# Tuning a nanobody against a lasso peptide biosynthesis B2 protein

Target, the lasso peptide biosynthesis B2 protein of an Emticicia species: MPALRKRLFAEAVCTSAIVKFSLLFMPFNKVSRWLGNRNLQVSETQIPSEKDIYLVETQKALKLCDKYTPWPTECYTQALTAKILLHKRAINSVLYIGFKKGENNHFEGHAWLISQSHVITGHCDFSQYQVHSFFS

Starting nanobody, numbered sequentially: EVQLVESGGGLVQPGGSLRLSCAASDYTSSIIPMGWYRQAPGKGREFVAAIASSGNTYYADSVKGRFTISRDNSKNTVYLQMNSLRAEDTAVYYCAALSLARGLKDYWGQGTQVTVSS

This is the structural model for those sequences.
Amino acid sequence: MPALRKRLFAEAVCTSAIVKFSLLFMPFNKVSRWLGNRNLQVSETQIPSEKDIYLVETQKALKLCDKYTPWPTECYTQALTAKILLHKRAINSVLYIGFKKGENNHFEGHAWLISQSHVITGHCDFSQYQVHSFFS
Amino acid sequence: EVQLVESGGGLVQPGGSLRLSCAASDYTSSIIPMGWYRQAPGKGREFVAAIASSGNTYYADSVKGRFTISRDNSKNTVYLQMNSLRAEDTAVYYCAALSLARGLKDYWGQGTQVTVSS
Repeated sequence: MPALRKRLFAEAVCTSAIVKFSLLFMPFNKVSRWLGNRNLQVSETQIPSEKDIYLVETQKALKLCDKYTPWPTECYTQALTAKILLHKRAINSVLYIGFKKGENNHFEGHAWLISQSHVITGHCDFSQYQVHSFFS
Repeated sequence: EVQLVESGGGLVQPGGSLRLSCAASDYTSSIIPMGWYRQAPGKGREFVAAIASSGNTYYADSVKGRFTISRDNSKNTVYLQMNSLRAEDTAVYYCAALSLARGLKDYWGQGTQVTVSS
């Protein structure tokens, strides 16, 4: 388990840097390829039990990445990074984009990632948000 | 970069109607969350309406039943149909969007004035 944790942390750091750079400097149509199918409901296939560890370790890797990297990792960057990490392991996930309805003087968005009924990134009080779109 | 251009504001009598438009550059409204806020003189900015990619609409209580938000994805345009206007609806109306390219950072138009006066 220490080797897997170290590997996923390294991947999270590298992948989040690539995602953040791409979001700032590359055309969105290239970045959007990582999102998958917009607003498509897909039946989630149960993964083999030996892959359950990747869900937990990806959650941990993103938390460590956020804590120890010098760049800010916004919710969208975290969600997309985690989606990429799980995709490498053939684990499906759904990235949600939502917004708050009428509770502040800003238009606020949030992104979160769900896989196998687990919140991988972006856990919060979801009742405050309306889903705009999701990507599977 | 998303650019937002509002139009359709103006002076109208109480009970009248106006239709606001917000054209978004570079994105379809089906990809980005979009909505309307307003700011009356001497007051804070408040939420008016928003539309999700599913077509679901969300309204502030003060405008529910009188205002309708809609979109035309072929024109990258979101509309706010305002009916039964009241004096308290007088405000600058702002279009807002969340930029996917900048991690869901909000973007705002310049605003369009709506004045309801007899």

All structures and binding effects here are computed rather than measured, so they may be mistaken.

## D106N

What happens when an aspartate in the binder's CDR3 loses its charge?

Prediction: D106N is expected to enhance affinity greatly, and the variant becomes the incumbent, the design that later substitutions build on. Asp106 hydrogen-bonds to target His106 and lies against target Phe107. Asn106 touches both and hydrogen-bonds to the backbone of Phe107, suggesting that an amide, which can donate a hydrogen bond, suits this loop better.

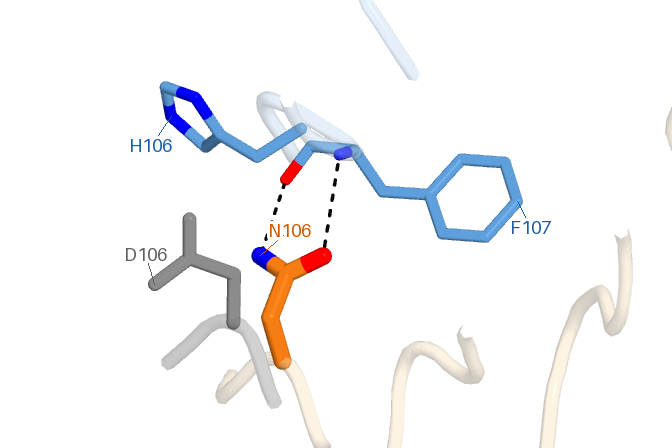
D106N beside target His106 and Phe107, with the old side chain gray, the new one orange and target residues blue. These views use one predicted model apiece and draw its polar contacts as dashes; the text counts only contacts that most of the models share.

## R102P

Can proline stand in for the CDR3 arginine?

Prediction: R102P is predicted to diminish binding sharply and is discarded. Arg102 hydrogen-bonds to the backbone of target Leu23 and Met26 and rests on target Leu24. Proline cannot donate those bonds and may distort the loop, though the variant cannot be placed reliably enough to tell.

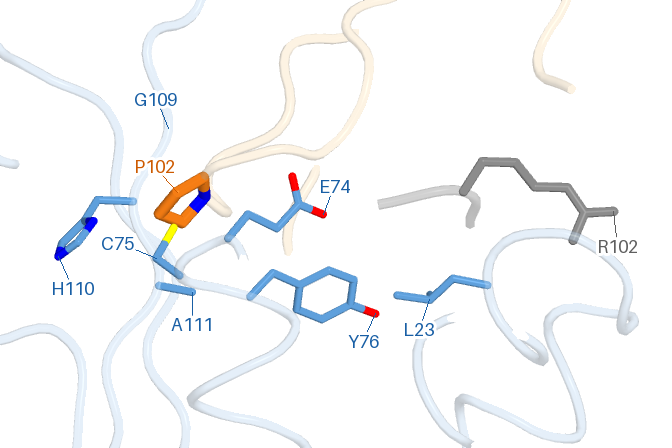
R102P, laid onto the earlier design's pose, near target Leu23, Glu74, Tyr76 and His110.

## L98I

Does moving a branch in a CDR3 side chain matter?

Prediction: A large loss of affinity is expected from L98I, so leucine stays. Leu98 contacts target Phe107, whereas Ile98 meets target Ile97 and His132. Several CDR1 contacts also shift, so the new branching may disturb the fit beyond its own site.

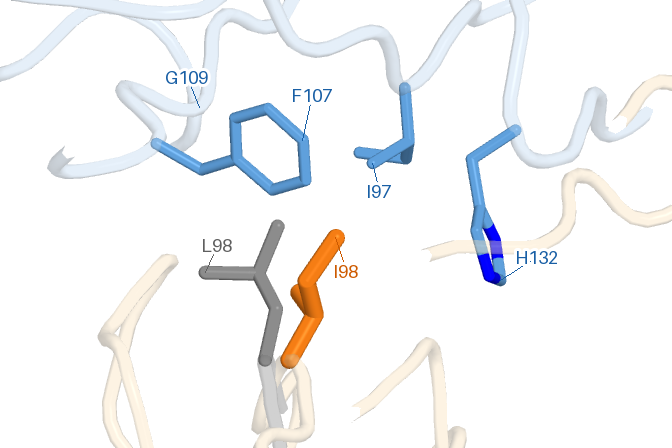
L98I among target Ile97, Phe107, Gly109 and His132.

## S29K and S30L

How does CDR1 fare with two larger side chains?

Prediction: Together, S29K and S30L are predicted to diminish binding greatly, and neither is kept. Leu30 lies against target Phe28, as Ser30 does. Lys29 only grazes that ring and lacks the backbone hydrogen bond from Ser29 to target Arg38. Two CDR3 hydrogen bonds also disappear, but either substitution could be responsible.

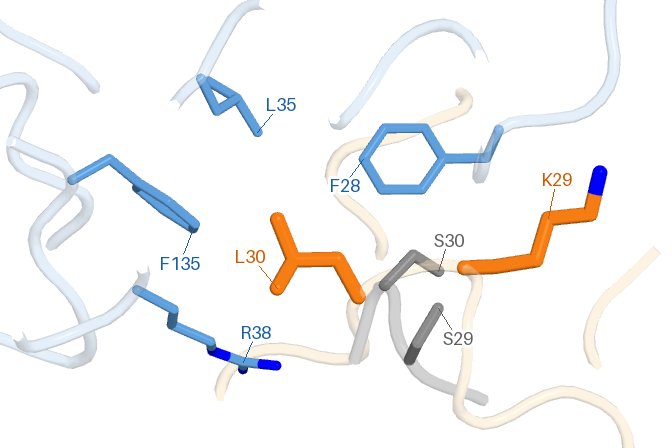
S29K and S30L with target Phe28, Leu35, Arg38 and Phe135.

## Y27L and R102K

What if lysine supplies the CDR3 positive charge while a CDR1 tyrosine becomes leucine?

Prediction: Y27L with R102K is expected to reduce affinity, and the incumbent stands. Neither residue at binder position 27 contacts the target steadily here. Lys102 merely brushes target Leu23 and Leu24, without arginine's hydrogen bonds. Charge alone may be insufficient, although the pairing leaves that unproven.

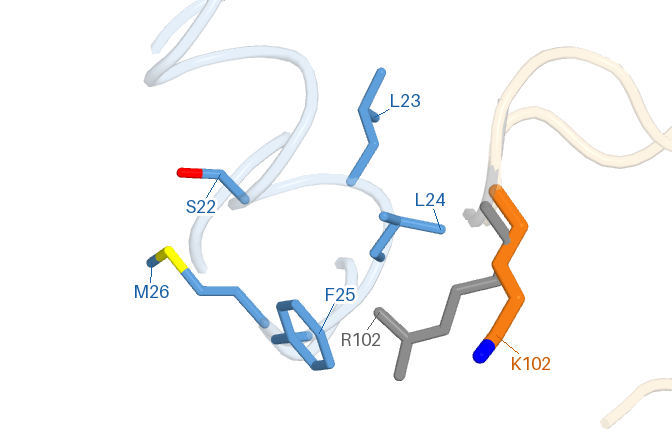
R102K beside the target stretch from Ser22 to Met26.

## A50V and L98Y

Is there room for more bulk in CDR2 and CDR3?

Prediction: Binding is predicted to diminish steeply with A50V and L98Y, so both are dropped. The binder's Ala50 and Leu98 both touch target Phe107, and enlarging them together may crowd that ring. With no dependable model of the complex, this remains a guess.

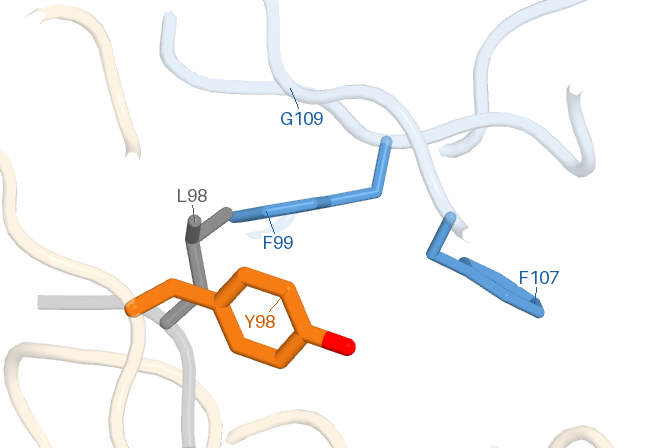
L98Y with target Phe99, Phe107 and Gly109.

## P33V and Y58E

What comes of putting valine in CDR1 and glutamate in CDR2?

Prediction: P33V with Y58E is predicted to boost binding, and both join the incumbent. Val33 keeps proline's contact with target Phe107 and adds target Phe99. Glu58 gives up tyrosine's contacts with target Phe99, Gln130 and His132 to lie against target Lys101. Hydrophobic packing and complementary charge could each help, but their contributions cannot be separated.

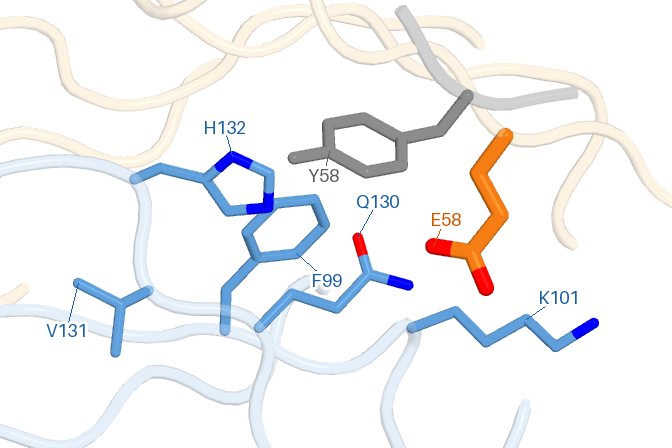
Y58E among target Phe99, Lys101, Gln130 and His132.

## N106S

Would a smaller polar residue serve at binder position 106?

Prediction: N106S is expected to reduce affinity, so asparagine remains. Ser106 makes only glancing contact with target His106 and Phe107 and loses the hydrogen bond to the latter's backbone. Serine is probably too short to bridge the gap.

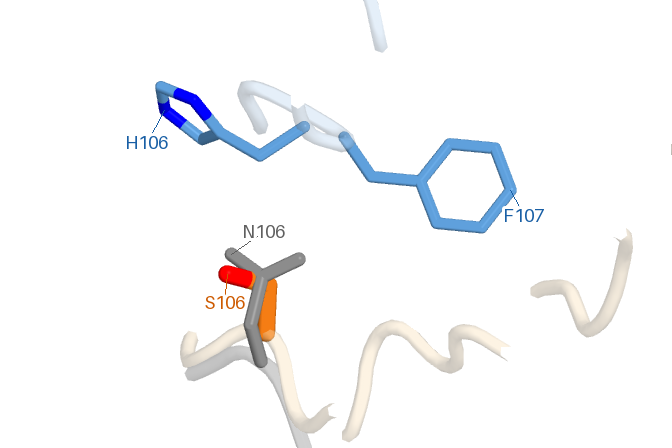
N106S beside target His106 and Phe107.

## S53H and N106V

How about valine at that position, with histidine in CDR2?

Prediction: The variant carrying S53H and N106V is predicted to bind far more weakly and is set aside. His53 leans on target Arg38, replacing serine's hydrogen bonds to target Arg38 and Ser133. Val106 still touches target Phe107, but its side chain cannot hydrogen-bond. Lost polar contacts at either site may contribute.

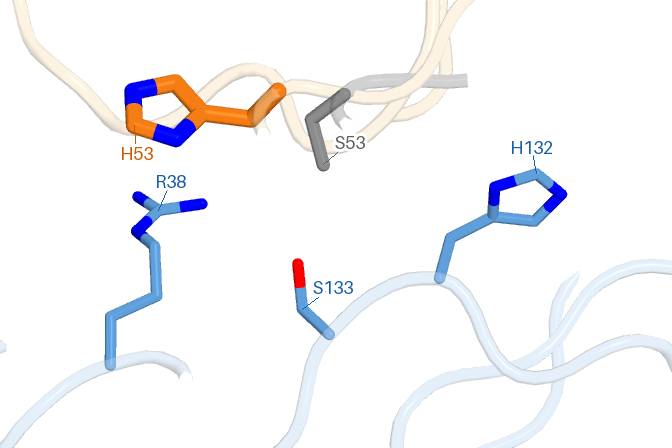
S53H near target Arg38, His132 and Ser133.

## L98V and R102H

What follows from shortening two CDR3 side chains?

Prediction: Reduced affinity is expected for L98V with R102H, leaving the incumbent in place. Val98 retains leucine's contact with target Phe107 and adds target Phe99. His102 keeps the bond to the backbone of target Leu23 but loses target Met26 and Leu24. Histidine may lack arginine's reach, though its effect is not isolated.

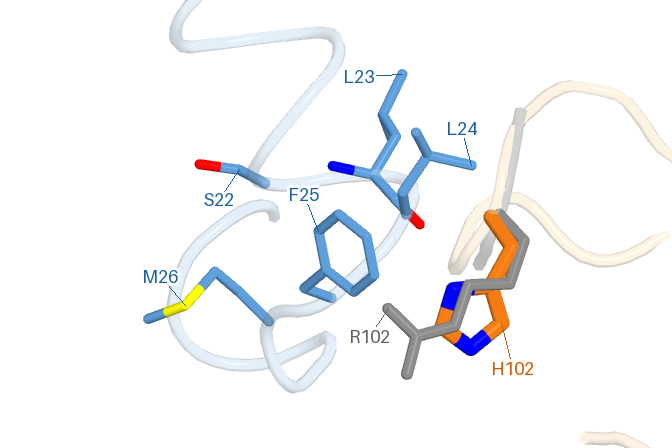
R102H alongside target Leu23, Leu24 and Met26.

## L100I and G103L

Suppose one CDR3 leucine becomes isoleucine and a nearby glycine becomes leucine: what then?

Prediction: L100I with G103L is expected to reduce affinity greatly, and neither carries forward. Leu100 nestles among target Phe28, Tyr76, Ile97 and Phe135. Ile100 keeps the backbone hydrogen bond to Tyr76 but packs against only Phe28 and Ile97. Leu103 reaches target Leu23 and Leu24, where glycine makes little contact. Poorer packing or lost loop flexibility may outweigh that gain.

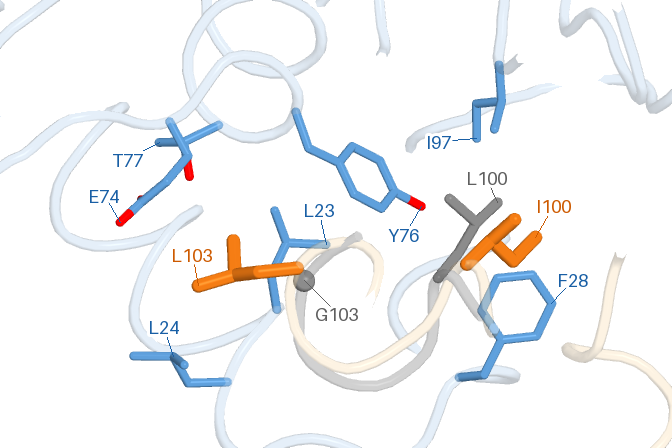
L100I and G103L with target Leu23, Leu24, Phe28, Tyr76 and Ile97.

## S29D and S53W

What do aspartate in CDR1 and tryptophan in CDR2 do in place of serines?

Prediction: S29D with S53W is predicted to boost binding, making this variant the incumbent. Asp29 preserves the backbone hydrogen bond to target Arg38 and adds contact with target Phe28. Trp53 trades serine's hydrogen bonds for packing against target Arg38 and Asn39. Both a broad ring and a nearby negative charge could suit arginine, so neither substitution gets sole credit.

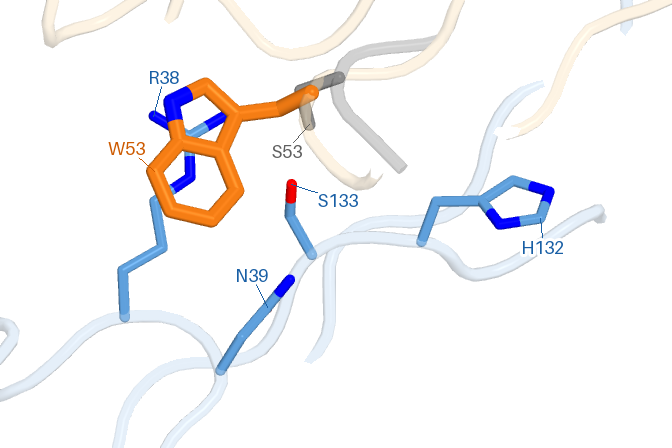
S53W among target Arg38, Asn39, His132 and Ser133.

## G103Y

How does an aromatic ring fare in place of the CDR3 glycine?

Prediction: G103Y is predicted to diminish binding severely, so glycine is retained. Gly103 skims target Leu23 and Tyr76, while Tyr103 settles against Tyr76. Meanwhile, the binder's Tyr27 and Asp29 lose contact with target Phe28, hinting that bulk here shifts how the nanobody sits.

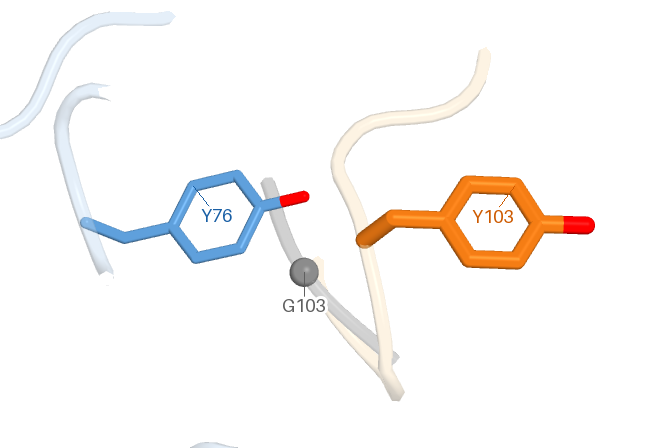
G103Y next to target Tyr76.

## E58D

Does the length of the acidic CDR2 side chain matter?

Prediction: E58D is expected to leave affinity essentially unchanged, and the incumbent keeps glutamate. In the incumbent's model, Glu58 forms a salt bridge with target Lys101 and a hydrogen bond to target Gln130. Asp58 keeps the salt bridge without the Gln130 bond, which suggests that bond adds little.

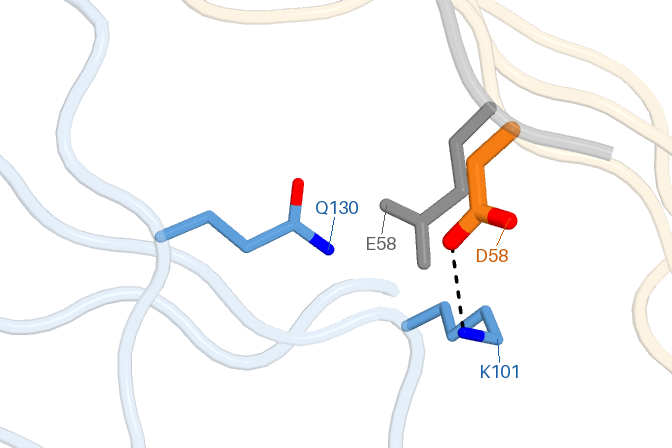
E58D with target Lys101 and Gln130.

## N106D

With other positions now changed, what does restoring the binder's original Asp106 do?

Prediction: N106D is expected to reduce affinity and is not adopted. Asp106 still touches target His106 but loses asparagine's packing and backbone hydrogen bond with target Phe107. This supports the inference that the amide matters.

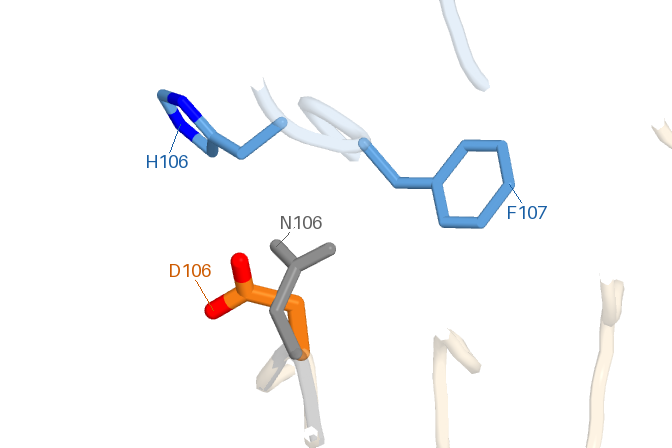
N106D beside target His106 and Phe107.

## What this target wants from a binder

The best design carries S29D, P33V, S53W, Y58E and D106N. It is predicted to bind far better than the starting nanobody, through a confidently modelled interface.

Final sequence: EVQLVESGGGLVQPGGSLRLSCAASDYTDSIIVMGWYRQAPGKGREFVAAIAWSGNTEYADSVKGRFTISRDNSKNTVYLQMNSLRAEDTAVYYCAALSLARGLKNYWGQGTQVTVSS

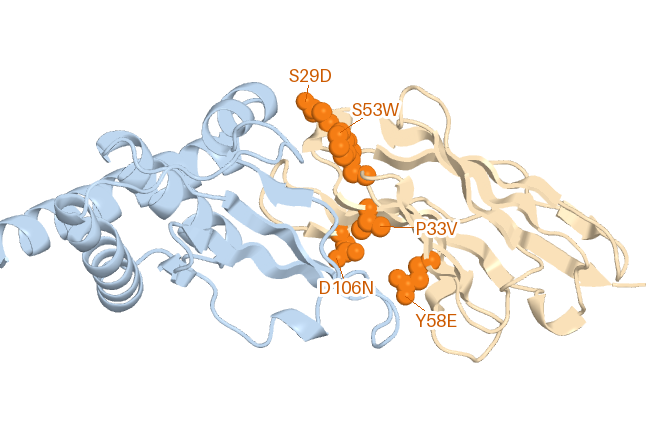
The whole final complex, with the target pale blue, the binder pale orange and side chains that differ from the start as orange spheres.

The predictions favor a binder that surrounds target Phe107 with closely fitted side chains: Val33, Tyr37, Ala50, Ala96 and Leu98. They also favor asparagine at binder position 106, bonding to the backbone of target Phe107. This preference is the best supported, since aspartate and serine each fare worse as single substitutions.

Elsewhere in CDR3, they favor Arg102 for reaching the backbone of target Leu23 and Met26, Leu100 in the hydrophobic patch around target Phe28 and Ile97, and glycine at 103. Outside CDR3, they favor either acidic residue at 58 facing target Lys101, with Asp29 and Trp53 near target Arg38. The preferences at binder positions 29, 33, 53 and 100, and for an acid over tyrosine at 58, rest on paired substitutions and are less certain.

The predictions argue against proline at binder position 102, isoleucine at 98 and bulk at 103. Even a conservative substitution, or one that adds contacts, can lower predicted affinity.